Editing a minibinder against a bacterial YdhG-like protein

The target is a bacterial YdhG-like domain-containing protein, and this sequence may cover just one domain of it: MTELLATLDHPHKAGIERLRALILGLDRRITEAIKWNAPSFRLDDHFATFRLYPPKNIQLILHTGATAKSNTRAFAIDDPEGLLAWPASDRCVLTLASAEELASHEAAVLGIVRQWIAQL

The site is a patch of strands and loops that mixes nonpolar side chains with positively charged ones. The binder starts as this 92-residue minibinder: GIRLRLLPGDPIFPDLRFEDSNGNVSDTPGEIPGLEFKDEEDVKDLEKLAELAYKQMKKAYAKYDPKVVEESAESVKAMILQIAEQARKRLQ

Structure prediction before any mutation:
Amino acid sequence: MTELLATLDHPHKAGIERLRALILGLDRRITEAIKWNAPSFRLDDHFATFRLYPPKNIQLILHTGATAKSNTRAFAIDDPEGLLAWPASDRCVLTLASAEELASHEAAVLGIVRQWIAQL
Amino acid sequence: GIRLRLLPGDPIFPDLRFEDSNGNVSDTPGEIPGLEFKDEEDVKDLEKLAELAYKQMKKAYAKYDPKVVEESAESVKAMILQIAEQARKRLQ
């Protein structure tokens, strides 16, 4: 994990590192690994993974595991600031334009991730 | 050379397989054991695989939302091209 981040050539690296730290701080049981050539976070299975390419923004995919499953769990996430896109009912993409946008929305971002974790 | 296979799956986390001539397989691009990029032709082959991955994803996931597929296919292509660029820098 840390070596990929140390050598990462991404214009929003500082924001990615901040979001990583915030996620790890949510629960001491969260572990991190590299999956899909990106930082990924795990409880029982992977539930959040950065999408690093193309390197134009900060994107975190919230999902239910390393492989797609026909799990019909309904996720109900309160997203009053409209940070999420929903390509499917069991995964969404959190997008931030920059570290500054992350800083402006930290509580909303953490609230989203907490809600996701609670519904796994 | 390196071969690319796209198995049925989810356009957000496509099941891509990278295989070398020895049968080594990786589902994470750039982590195929024993792969070495020794010259510019190896790098150019990887760049061709980036375009192939893009096209195969667009075809394989044609029934999904085109915007979702385009974003994922572009992301996979960009990732493979970054691996190729890092390999090219190591040749210099």

Every structure and binding effect described here is computed, not measured. Each trial edits the working design, meaning the best so far.

Does Phe13Met + Ser75Lys + Ala78Lys affect binding? Binder loop residue Phe13 rests on target Trp36, Thr49, Ile61 and His63. In the binder's second helix, Ser75 meets target Arg51 and the Tyr53 backbone, and Ala78 meets target Pro54. Result: predicted binding weakens greatly. No reliable pose emerges, though lysines near target Arg51 could bring repulsion and crowding.

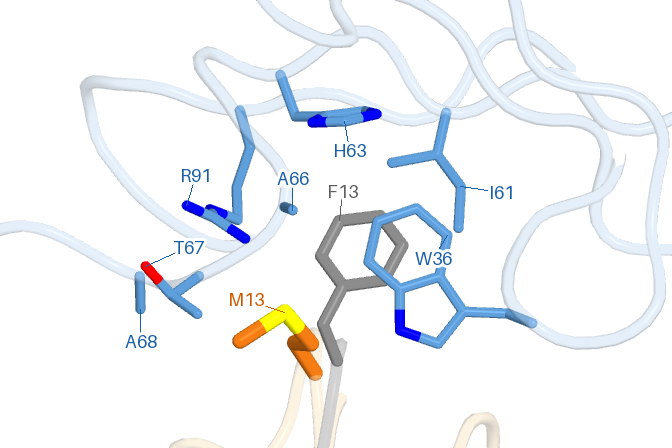
Phe13Met, overlaid on the earlier pose near target Trp36, Ile61 and His63, with the old side chain gray, the new orange and target residues blue. Each close-up shows one of several predicted models, with close polar atoms joined by dashes; the text goes by what most predictions agree on, which may be fewer bonds.

Where does Phe13Met alone, on that same patch, stand against the working design? Result: ahead in predicted binding, so it is kept. Methionine retains the same partners, perhaps fitting them better than a rigid ring. This points to the lysines as the earlier problem.

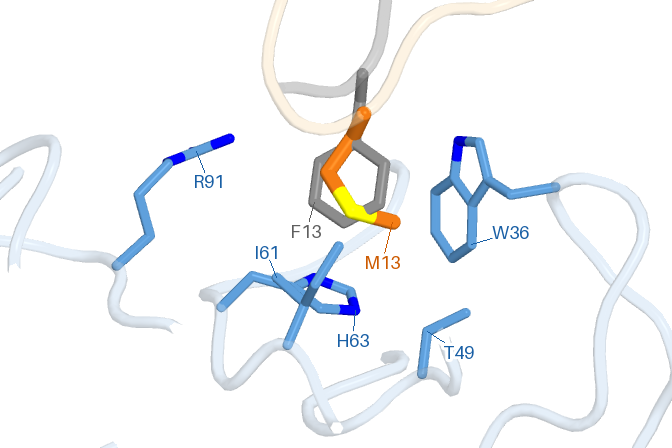
Phe13Met beside target Trp36, Thr49, Ile61 and His63.

Is Ile12Asn + Asp27Glu + Thr28Ile stronger, weaker or unchanged? In the binder's loops, Ile12 touches target Ile61, Pro87 and Arg91, Asp27 grazes target Lys35 through Asn37, and Thr28 touches target Ile34. Result: predicted to be much weaker. Asn12 retains only target Arg91, while Glu27 and Ile28 meet target Asn37. Lost nonpolar packing at position 12 is one plausible cause.

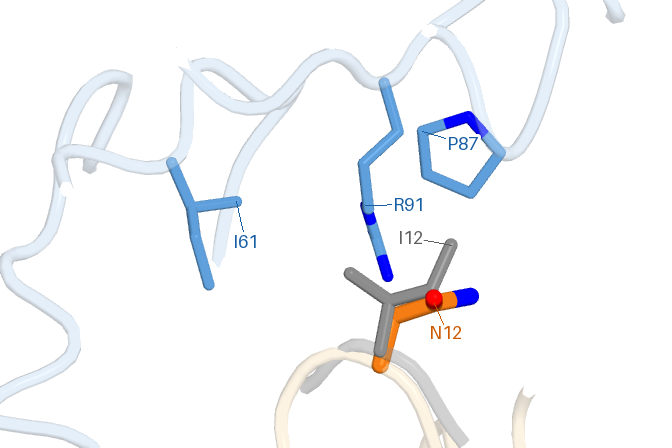
Ile12Asn beside target Ile61, Pro87 and Arg91.

Can I order Asp10Asn + Ser75Glu + Ala78Glu without losing binding? Binder loop residue Asp10 forms a salt bridge with target Arg91, while Ser75 and Ala78 face target Arg51, Tyr53 and Pro54. Result: no, predicted binding drops sharply. The model finds no dependable pose. Removing the aspartate's charge or crowding the helix face could be responsible.

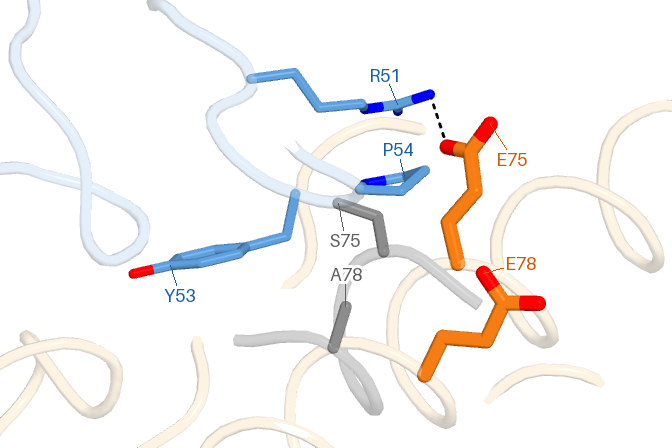
Ser75Glu + Ala78Glu with target Arg51, Tyr53 and Pro54.

Is Asp10Trp, replacing the acid paired with target Arg91, beneficial? Result: no, it is predicted to be detrimental. Tryptophan lies against the arginine, but this apparently cannot replace the salt bridge.

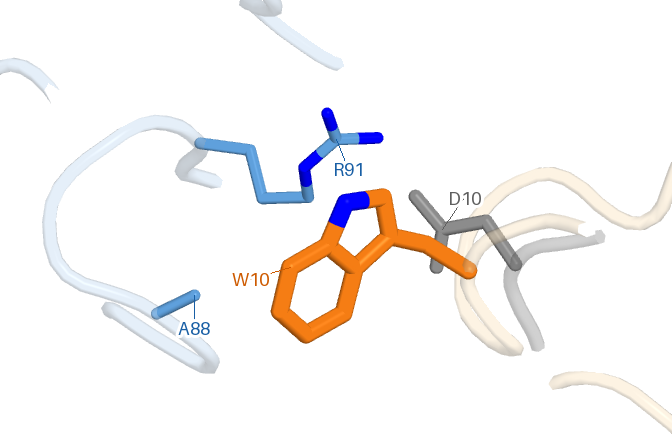
Asp10Trp beside target Ala88 and Arg91.

Does Asp10Ala, at that same salt bridge, affect binding? Result: it seems to, as modelled binding weakens. Alanine scarcely reaches target Arg91. Since large and small replacements both lose, charge probably matters here.

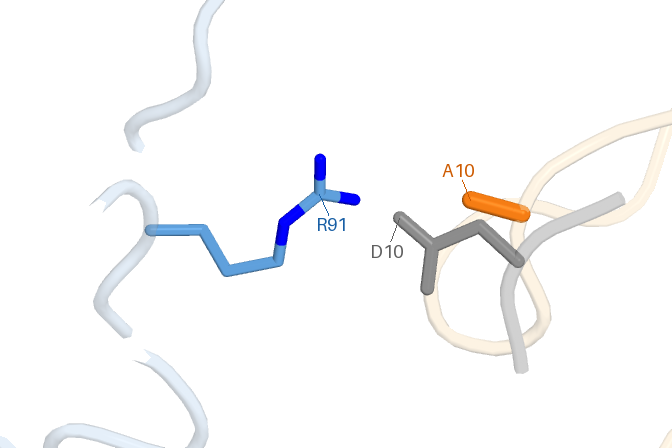
Asp10Ala beside target Arg91.

Where does Ile32Leu + Gln82Asn stand? Binder loop residue Ile32 has no lasting target contact, and Gln82, in the second helix, leans on target Tyr53. Result: predicted ahead of the working design, and both edits are kept. Asn82 adds a hydrogen bond to that tyrosine, while binder Asp27 and Thr28 gain hydrogen bonds to the target backbone at Trp36 and Asn37. These bonds may explain the gain, though neither edit is isolated.

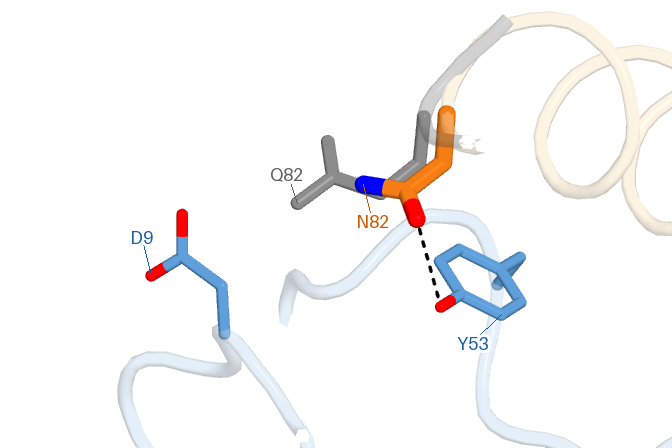
Gln82Asn with target Asp9 and Tyr53.

Which bin fits Ile12Leu + Val68Ile + Val76Ala: stronger, weaker or no change? Binder Ile12 and second-helix Val68 share target Pro87, while Val76, in that helix, makes no consistent target contact. Result: much weaker, by prediction. Both new interface side chains still reach the proline, but Leu12 loses target Ile61, and binder Thr28 loses its hold on target Ile34 and Asn37. The trial cannot single out a cause.

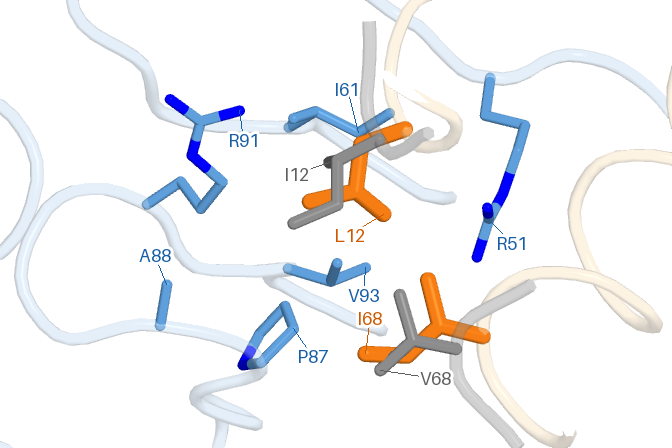
Ile12Leu + Val68Ile near target Ile61, Pro87 and Arg91.

Can I order Met13Phe + Val68Met + Ala78Tyr without losing binding? The old binder residues touch, respectively, the target's Trp36 patch, its Pro87, and its Tyr53 and Pro54. Result: no, binding is expected to fall steeply. The bulkier replacements keep their partners, but binder Thr28 and Pro29 lose packing, suggesting that added bulk disturbs the fit elsewhere.

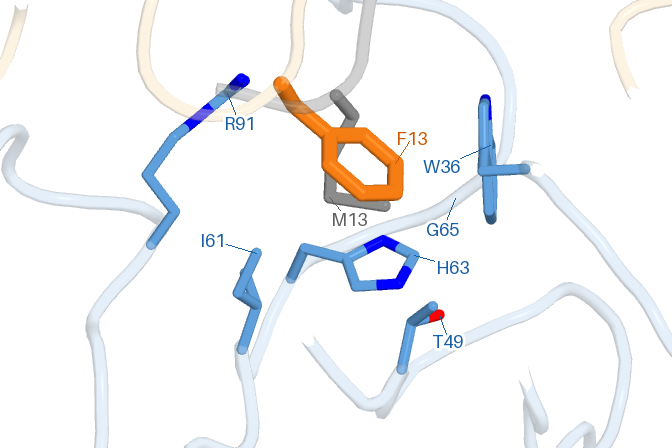
Met13Phe beside target Trp36, Thr49, Ile61 and His63.

Can Asp10Tyr + Pro14Leu be regarded as beneficial? Binder Asp10 pairs with target Arg91, and Pro14, in the same loop, brushes target Trp36. Result: no, computed binding suffers. The binder shifts, with Tyr10 on target Thr67 and Ala68, and Leu14 on target Trp36, Ile61 and His63. These contacts apparently do not repay the loss of the salt bridge and binder Ile12's packing.

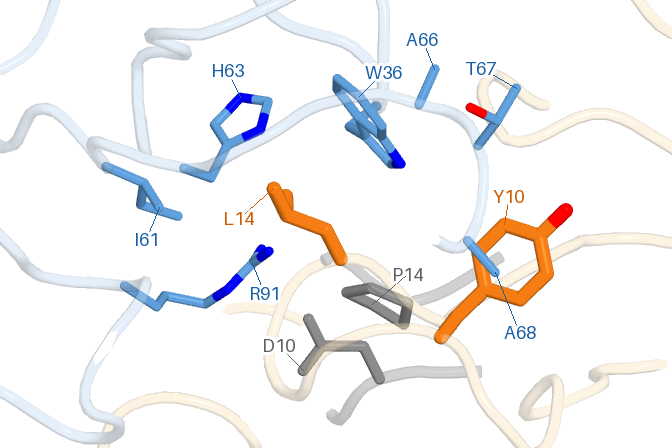
Asp10Tyr + Pro14Leu near target Trp36, His63, Thr67 and Ala68.

Does Asp27Glu affect binding? Binder Asp27 now rests against target Lys35, forms a salt bridge with it and hydrogen-bonds to the target's Trp36 backbone. Result: predicted binding weakens. Glutamate keeps both polar links, but packing is lost here and at binder Thr28 and Pro29. Its extra length may displace the loop.

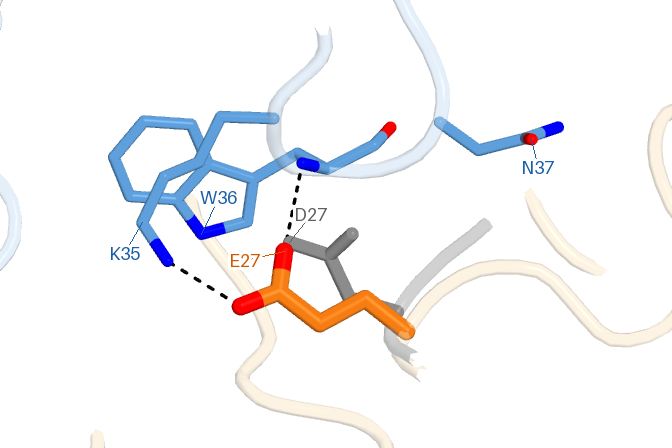
Asp27Glu beside target Lys35, Trp36 and Asn37.

Where does Met13Ile stand, given that the methionine touches target Trp36, Thr49, Ile61 and His63? Result: about level in predicted binding, so the working design keeps Met13. Isoleucine retains all but the threonine, suggesting that another nonaromatic, hydrophobic side chain can serve.

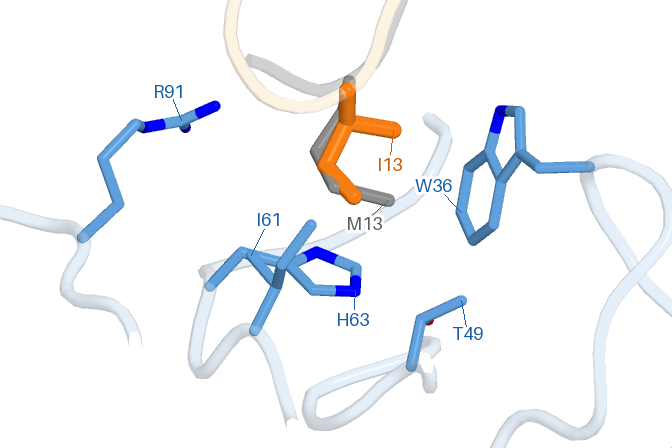
Met13Ile beside target Trp36, Thr49, Ile61 and His63.

Is Leu4Ile + Ile12Leu + Tyr64Ala stronger, weaker or unchanged? Binder Ile12 sits on target Ile61, Pro87 and Arg91, while the binder's strand residue Leu4 and loop residue Tyr64 lack stable target contacts. Result: predicted stronger, and all three are kept. Leu12 holds the same partners. Binder Asp15 gains target Trp36, and the backbones of binder Leu16 and Asp27 bond to target Asn37, although the salt bridge to target Lys35 goes. The benefit may be indirect and cannot be assigned to one edit.

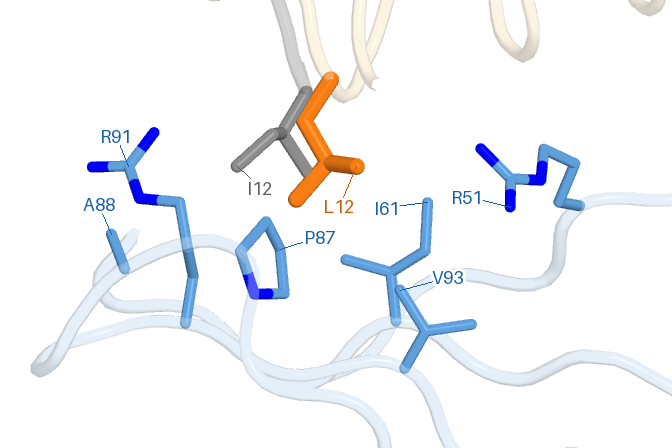
Ile12Leu beside target Ile61, Pro87 and Arg91.

Can I safely order Met13Thr, where the methionine now touches target Trp36, Ile61 and His63? Result: no, predicted binding drops. Threonine hydrogen-bonds to target Arg91 but loses target Ile61, and is probably too small and polar for this patch.

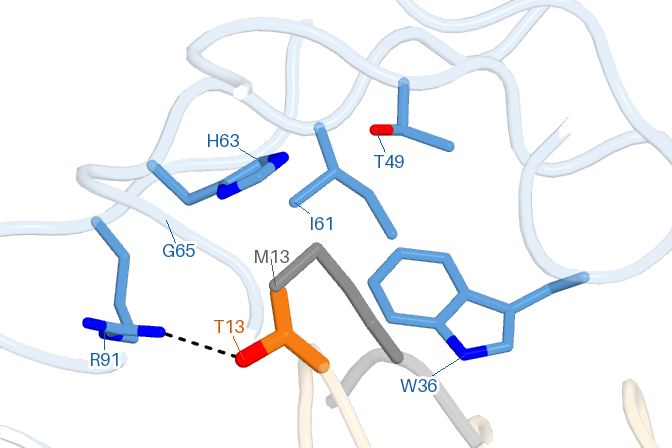
Met13Thr beside target Trp36, Ile61, His63 and Arg91.

Is Asp10Glu + Met13Phe + Lys89Arg beneficial? Binder Asp10 and second-helix Lys89 form salt bridges with target Arg91 and Asp9 respectively, and binder Met13 covers the target's Trp36 patch. Result: no, it is predicted to be very detrimental. Both bridges survive and Phe13 covers the patch, though binder Leu12 loses target Pro87. The contacts do not explain so large a drop.

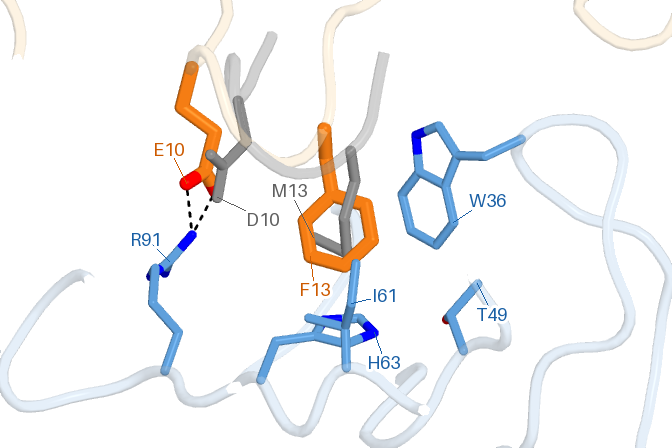
Asp10Glu + Met13Phe near target Trp36, Ile61, His63 and Arg91.

Does Val76Ala alone, at a helix position without lasting target contact, affect binding? Result: predicted binding improves, and the edit is kept. Alanine also stays off the target, but binder Asp27 regains its salt bridge with target Lys35, perhaps through subtle repacking of the binder. Since Ile12Leu and Val76Ala have now both appeared in improvements, Val68Ile becomes the suspect in their earlier combination, although the background differs.

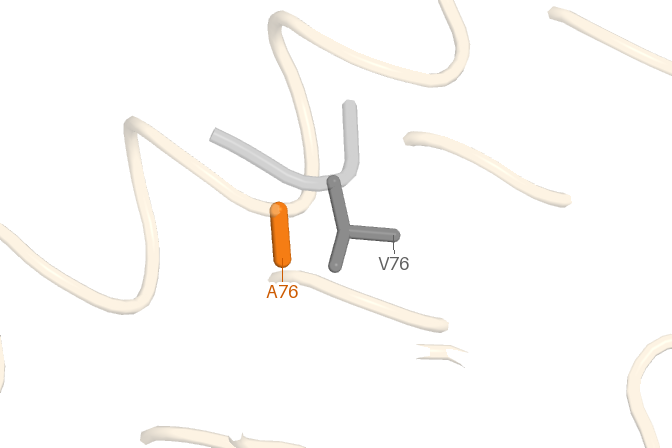
Val76Ala, with the old binder overlaid on the new pose and no target residue near enough to draw.

Where does Pro29His stand, given that this binder loop proline only skims target Asn37? Result: far behind the working design in predicted binding. His29 forms hydrogen bonds with target Lys35 and Ala66, but the pose moves, binder Asp27 loses its salt bridge and binder Asp15 leaves target Trp36. Proline's rigidity may help hold the loop in shape.

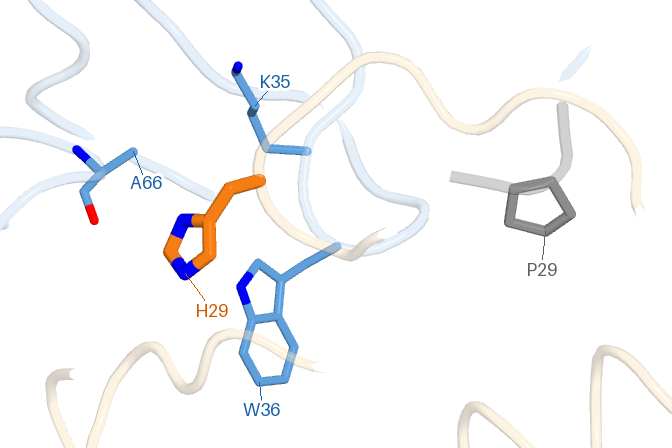
Pro29His near target Lys35, Trp36 and Ala66, with the old binder overlaid on the new pose.

The best design overall carries Leu4Ile + Ile12Leu + Phe13Met + Ile32Leu + Tyr64Ala + Val76Ala + Gln82Asn. Its interface is confidently modelled, and it is predicted to bind far better than the start: GIRIRLLPGDPLMPDLRFEDSNGNVSDTPGELPGLEFKDEEDVKDLEKLAELAYKQMKKAYAKADPKVVEESAESAKAMILNIAEQARKRLQ

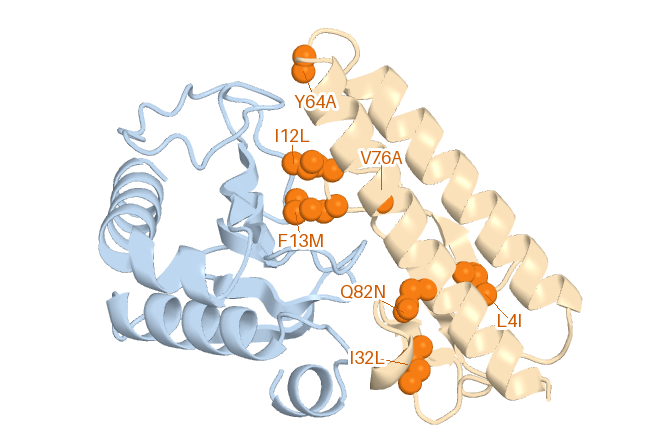
The final complex, with the target pale blue, the binder pale orange and side chains changed from the start as orange spheres.

Against this target, the predictions favor aspartate at binder position 10 for target Arg91, and nonaromatic hydrophobic residues beside it: leucine or isoleucine at 12 for target Ile61 and Pro87, and methionine or isoleucine at 13 for target Trp36, Ile61 and His63. They also favor keeping the binder's Asp27, Thr28 and Pro29 along target Ile34 through Asn37.

On the binder's second helix, the favored side chains are compact: Val68 against target Pro87, Ser75 against target Arg51, Ala78 and Asn82 against target Tyr53, and Ala76 away from the contact surface. The predictions argue against removing the charge at binder position 10, placing threonine or phenylalanine at 13, or lengthening the acid at 27. A polar residue at 12 and added bulk or charge at 68, 75 and 78 also look unfavorable, though that evidence comes only from combined edits.